Side-chain chemistry of a minibinder against an ATP-cone domain

A site that mixes charged and nonpolar side chains poses a chemical problem: a binder must cover the hydrocarbon without stripping water from charges it cannot pair. Such a site, on an ATP-cone domain-containing protein from Methanobacterium, was the target of an 80-residue minibinder. All structures and binding outcomes described here were predicted, and none was tested experimentally.

Target sequence: MTDVIKRNGKKEPFSEQKVKNSVESAVKDAGYRTHAKKRLIDKTLKDLNQAVQGKEEISSAKIRNIVINELEQEWDGDQVPVARAWLNYELKHGIIYQE

Starting binder: MAKSLYSLKRVKKLAKSMSPSEIVKKLAKNFKKNPSKESAYYFLRALMYIYSEYGDKGDDEFKKDMKEALKLIKKILLKQ

Modelled complex:
């Protein structure tokens, strides 16, 4: 249905599961079990599904911006540990710019 | 504060009179003056917004500027 356009111009189908896996990894990297952040994961996926609804295509950069907007809302004290873990992973693997 | 130098509101304001490349260069100059772990996260967040809004129309200079900015951020956040 909705295609994701990568920076290199390549298209692939939007995969909710790919995003879910990415966010769950960030949750684990931040030191939580995934069930402890179930509401965060579900909300992030809900917002993404709404953003792609009815669209033929969406850029991977837009998807990443939606994800980080949601993760930044999950505070633990004065920190956003899931957001920071997610950014570190994306930066380490070149995903933010490469695609 | 350092957070306000990279805010999405400021990026939107700069975009009224600057190209995406000029914005990235300006933020990178600010970052070089006061590099820190916290400012690196704010800079990265701003770059993600700029890339999302302007990446499809970016020229070779913008792409070069993004690569250089990410290199600066990686040095601080990913410690070699």
């Amino acid at each position: 249905m909705t295609d994701v356009i990568k920076r290199n111009g390549k298209k692939e189908p939007f995969s909710e599961q790919k995003v879910k896996n990415s966010v769950e990894s960030a949750v684990k990297d931040a030191g939580y079990r995934t069930h402890a952040k179930k509401r965060l994961i579900d909300k992030t996926l809900k917002d993404l599904n709404q953003a792609v609804q009815g669209k033929e295509e969406i850029s991977s950069a837009k998807i990443r911006n939606i994800v980080i907007n949601e993760l930044e809302q999950e505070w633990d004290g004065d920190q956003v540990p899931v957001a920071r873990a997610w950014l570190n992973y994306e930066l380490k693997h070149g995903i933010i710019y490469q695609e | 504060m350092a957070k306000s130098l990279y805010s999405l509101k400021r990026v939107k304001k700069l975009a009224k009179s600057m190209s995406p490349s000029e914005i990235v260069k300006k933020l990178a100059k600010n970052f070089k003056k006061n590099p820190s772990k916290e400012s690196a996260y704010y800079f990265l967040r701003a770059l993600m917004y700029i890339y999302s809004e302007y990446g499809d129309k970016g020229d070779d200079e913008f792409k070069k500027d993004m690569k250089e900015a990410l290199k600066l951020i990686k040095k601080i956040l990913l410690k070699q």

The binder met the target mainly through helix 4, which held the mutated positions from 37 to 53, and helix 5, which held those from 63 to 78. A script made each design by mutating the running best, initially the starting binder.

1. The first design changed E to S at position 38, L to V at 44 and K to N at 63. On the target, the glutamate had paired with R84, the leucine had touched L87, L91 and I96, and the lysine had lain against R7. The mutations greatly impaired predicted binding and were discarded. Binder N63 hydrogen-bonded to target R7 and Y97, but the lost salt bridge and the shorter valine, which reached only target L87, probably outweighed this.

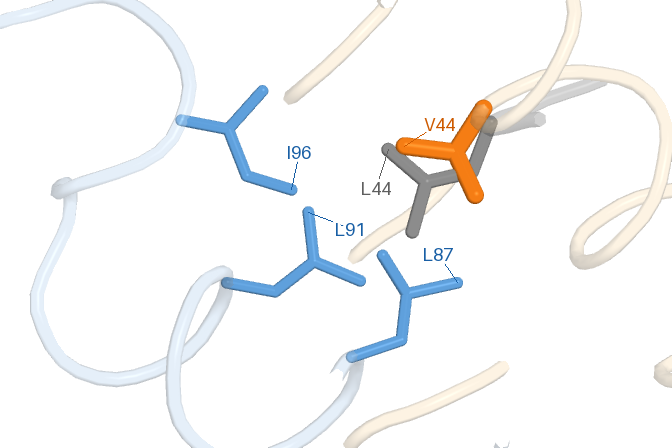
L to V at position 44, with the old side chain gray, the new one orange and target L87, L91 and I96 blue. In every panel, a dashed line is a polar contact in that particular model; the description keeps to bonds found in a majority of the models.

2. This design changed L to K at position 8, in helix 2, I to L at 50 and S to D at 52. Only the serine had made steady contact, with target A61 and N65. Introduced into the running best, the mutations produced a large predicted loss in binding. No reliable binding geometry emerged to explain it.

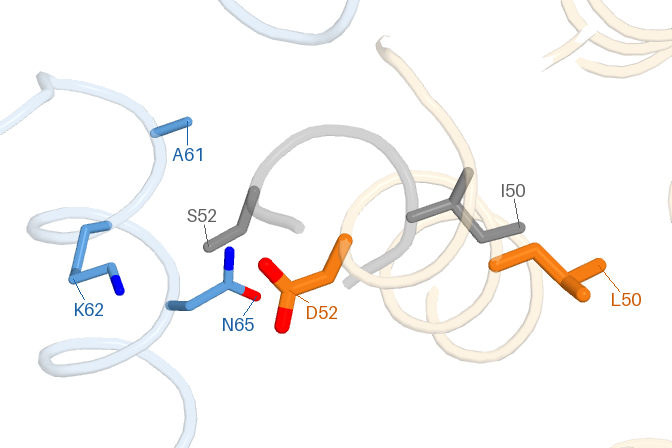
S to D at position 52 and I to L at 50, with target A61, K62 and N65.

3. Next came L to R at position 44 and S to N at 52, replacing residues that touched target L87, L91 and I96, and A61 and N65, respectively. With both in place, the binder was predicted to bind far more loosely. It could not be placed with confidence, possibly because arginine brought charge into a nonpolar patch.

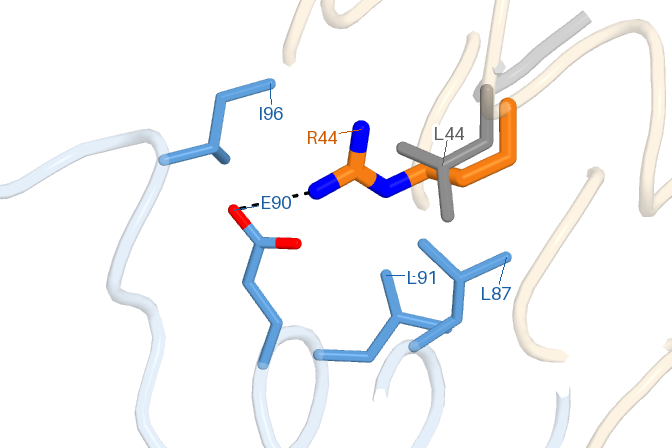
L to R at position 44, with target L87, E90, L91 and I96.

4. The mutations were M to L at position 48, L to K at 77 and Q to V at the terminal position 80. The methionine had contacted target R64, I68, W86, L87 and I96, the leucine target L91, and the glutamine nothing consistently. Predicted binding fell sharply. The binder sat differently, with the backbone of its K77 hydrogen-bonded to target R84, suggesting that the altered side chains suited the original packing poorly.

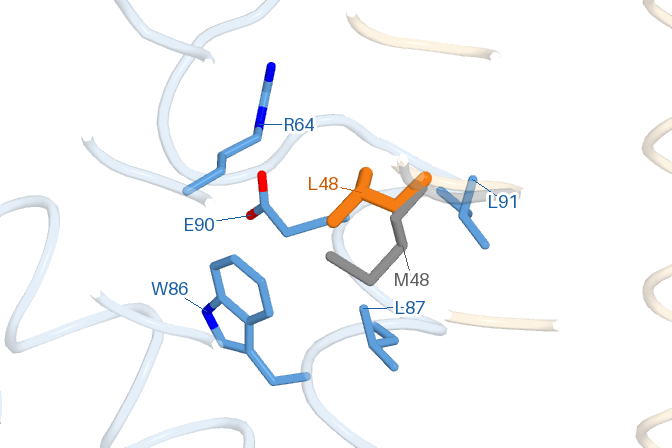
M to L at position 48, with the old binder laid onto the new pose beside target R64, W86 and L87.

5. This design changed Y to E at position 41, G to D at loop position 55 and L to W at 78. On the target, the tyrosine had contacted R84, L87 and N88, the glycine backbone R7, and the leucine L91 and K92. The set produced a large loss in computed binding. Without a dependable model of the complex, the cause remained open.

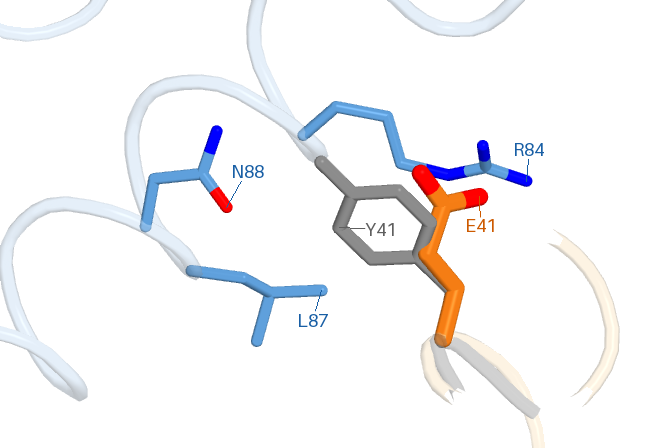
Y to E at position 41, laid onto the earlier pose beside target R84, L87 and N88.

6. Three mutations fell in helix 4: E to D at position 38, M to V at 48 and Y to D at 51. The old residues had respectively met target R84, the patch around I68 and L87, and R7 with A61. The variant was predicted to bind more tightly and became the running best. Binder D38 kept the salt bridge, V48 rested on target R64 and N65, and binder D51 paired with both target R7 and R64. Placing one carboxylate between two arginines plausibly helped, although no mutation was tested alone.

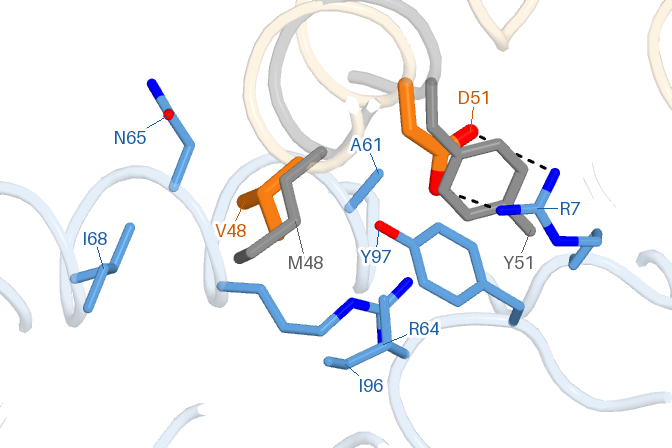
M to V at position 48 and Y to D at 51, with target R7, R64 and N65.

7. The next design changed V to L at position 48, D to Y at 51 and K to E at 74. On the target, the valine had touched R64 and N65, the aspartate had bridged R7 and R64, and the lysine had lain on L91. Predicted binding was severely impaired. Binder E74 gained a hydrogen bond to target Y97, but tyrosine could not replace the two salt bridges, which probably contributed.

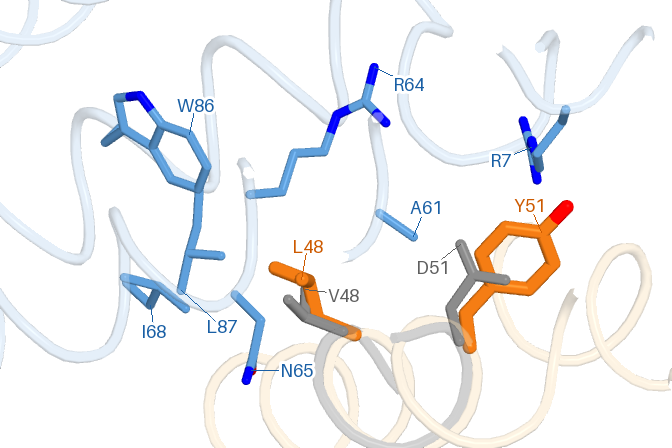
D to Y at position 51 and V to L at 48, with target R7, A61 and R64.

8. Here D to P at position 38, V to R at 48 and L to I at 70 replaced the partners of target R84, of R64 and N65, and of Y97. Together they produced a steep loss in modelled binding. Binder R48 paired with target E90 but lay near target R7 and R64, while proline only grazed R84. Charge repulsion and the lost salt bridge were likely causes.

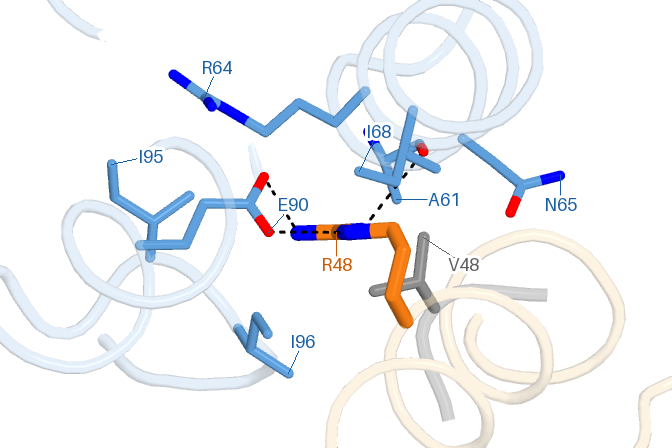
V to R at position 48, with target R64, N65 and E90.

9. The mutations D to N at position 38 and V to T at 48 altered the partner of target R84 and the residue lying on target R64 and N65. So modified, the binder was expected to bind more loosely. Threonine kept the same neighbours, while asparagine reduced the salt bridge to a hydrogen bond. Since shapes hardly changed, lost charge or added polarity was probably responsible.

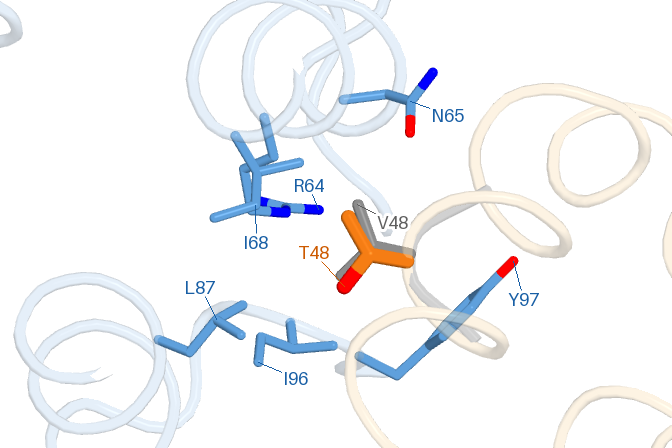
V to T at position 48, with target R64 and N65.

10. This design changed R to Y at position 45 and E to Q at 53, whose original residues formed salt bridges with target E72 and K62, respectively. The pair impaired predicted binding. Binder Y45 still lay against target I68 and E72 and hydrogen-bonded to N69, but this apparently did not compensate for losing both ion pairs.

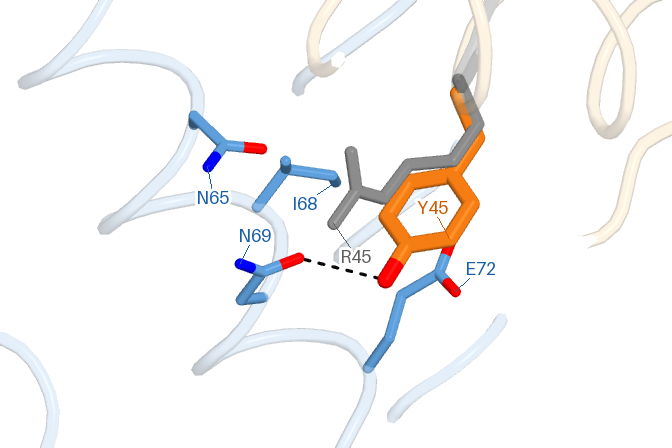
R to Y at position 45, with target I68, N69 and E72.

11. Two reversions, V to M at position 48 and D to Y at 51, replaced the residues touching target R64 and N65 and bridging target R7 and R64. They produced a predicted loss in binding. Methionine again reached target I68, W86 and L87, but both salt bridges vanished, suggesting that charge pairing mattered more here than broader packing.

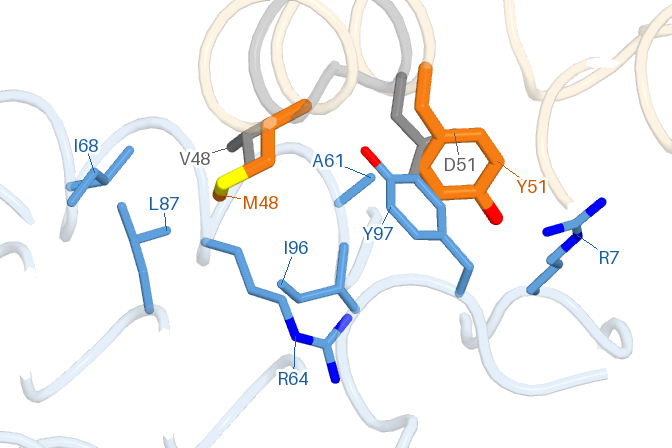
V to M at position 48 and D to Y at 51, with target R7, R64 and I68.

12. The mutations were Y to F at position 42, L to F at 44 and D to V at 51. On the target, the tyrosine had brushed R84, the leucine had covered L87 and L91, and the aspartate had paired with R7 and R64. The resulting binder was predicted to hold more loosely. Its F44 also reached target I96, but its V51 touched only target Y97, again implicating the missing carboxylate.

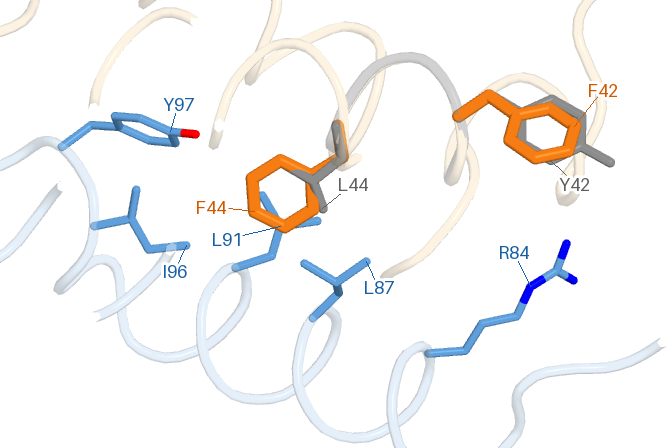
L to F at position 44 and Y to F at 42, with target R84, L87, L91 and I96.

13. This design changed Y to W at position 41, D to M at 51 and S to L at 52. Their target partners had included R84 and N88, R7 and R64, and K62 and N65, respectively. Computed binding deteriorated greatly, and no trustworthy arrangement was found. Added bulk and lost polar groups were possible reasons.

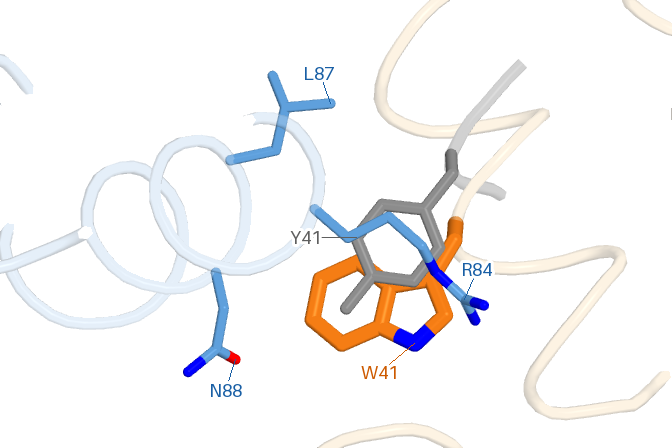
Y to W at position 41, with target R84, L87 and N88.

14. The mutations K to E at position 37 and K to F at 63 replaced two lysines that lacked lasting target contacts in the running best. They produced a gain in predicted binding and were carried forward. Binder F63 lay against target R7 and Y97, and that arginine gained a salt bridge with binder D56 and a backbone hydrogen bond with binder D51. Exchanging a positive charge near the arginine for a flat ring probably helped, although binder E37, which made no steady contact, may have acted at longer range.

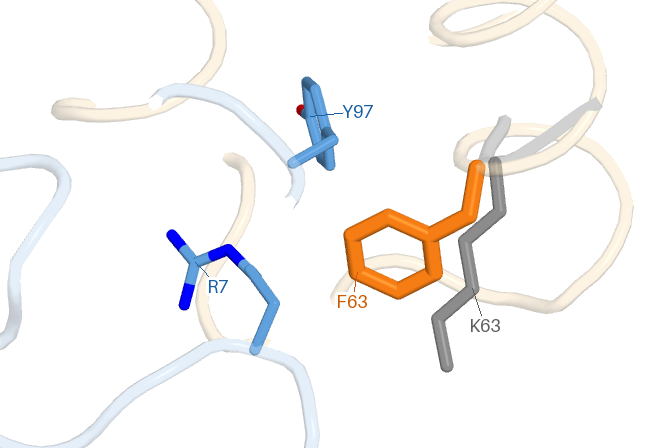
K to F at position 63, with target R7 and Y97.

15. Next came K to E at position 67 and L to Y at 70. The lysine had skimmed target E99, and the leucine had rested on target I96 and Y97. Predicted binding was about as before, so the running best stood. Neither new residue made steady contact, and binder D51 lost its hold on target Y97; the contacts did not explain why this cost so little.

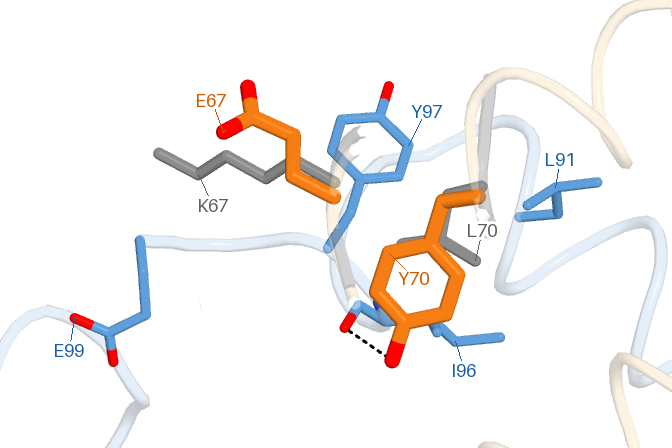
L to Y at position 70 and K to E at 67, with target I96, Y97 and E99.

16. This design changed D to N at position 51, L to W at 70 and K to V at 74. Their target partners had included R7 and R64, I96 and Y97, and L91, respectively. The mutations weakened predicted binding. Binder N51 touched only target A61, the other two met target L91, and binder F63 and M66 parted from target Y97. Losing the salt bridges from binder positions 51 and 56 probably contributed, as may the bulk of tryptophan.

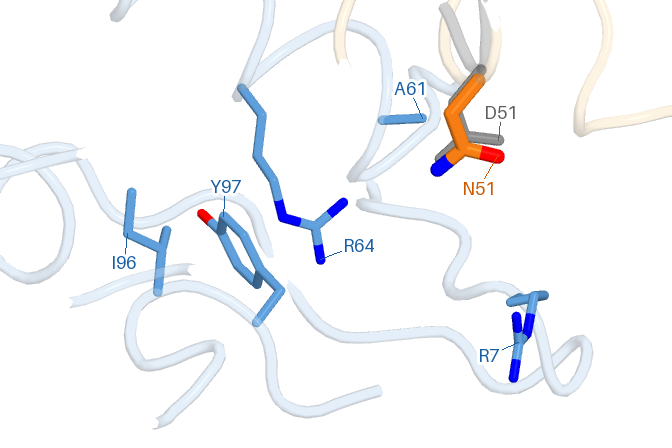
D to N at position 51, with target R7, A61, R64 and Y97.

Design 14 was the best overall, with a confidently modelled interface and far better predicted binding than the start. It carried K to E at position 37, E to D at 38, M to V at 48, Y to D at 51 and K to F at 63.

Final binder: MAKSLYSLKRVKKLAKSMSPSEIVKKLAKNFKKNPSEDSAYYFLRALVYIDSEYGDKGDDEFFKDMKEALKLIKKILLKQ

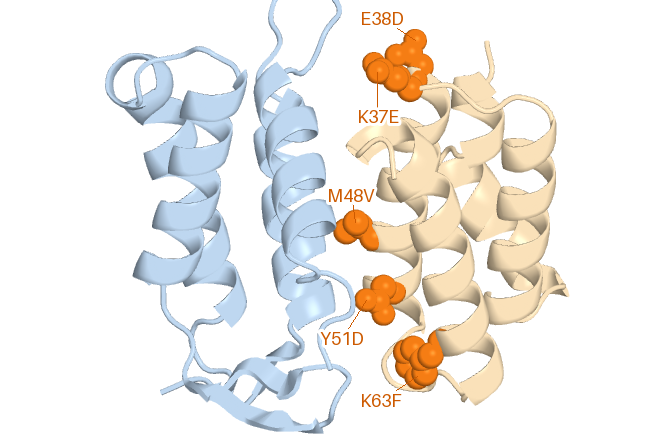
The final complex, with the target pale blue, the binder pale orange and side chains that differ from the start as orange spheres.

The predictions favored complementary charges along binder helix 4: aspartate at 51 for target R7 and R64, an acid at 38 for target R84, and arginine at 45 for target E72. Between these, they favored a compact valine at 48 alongside the aspartate, leucine at 44 on target L87 and L91, and retention of binder Y41 and S52. On helix 5, they favored phenylalanine at 63 against target R7 and Y97, with leucines at 77 and 78 covering target L91. Because mutations always came in groups, these assignments remained inferences. On that evidence, the changes to avoid were neutralizing the salt bridges, placing positive charge at 44 or 48, and enlarging the serine at 52.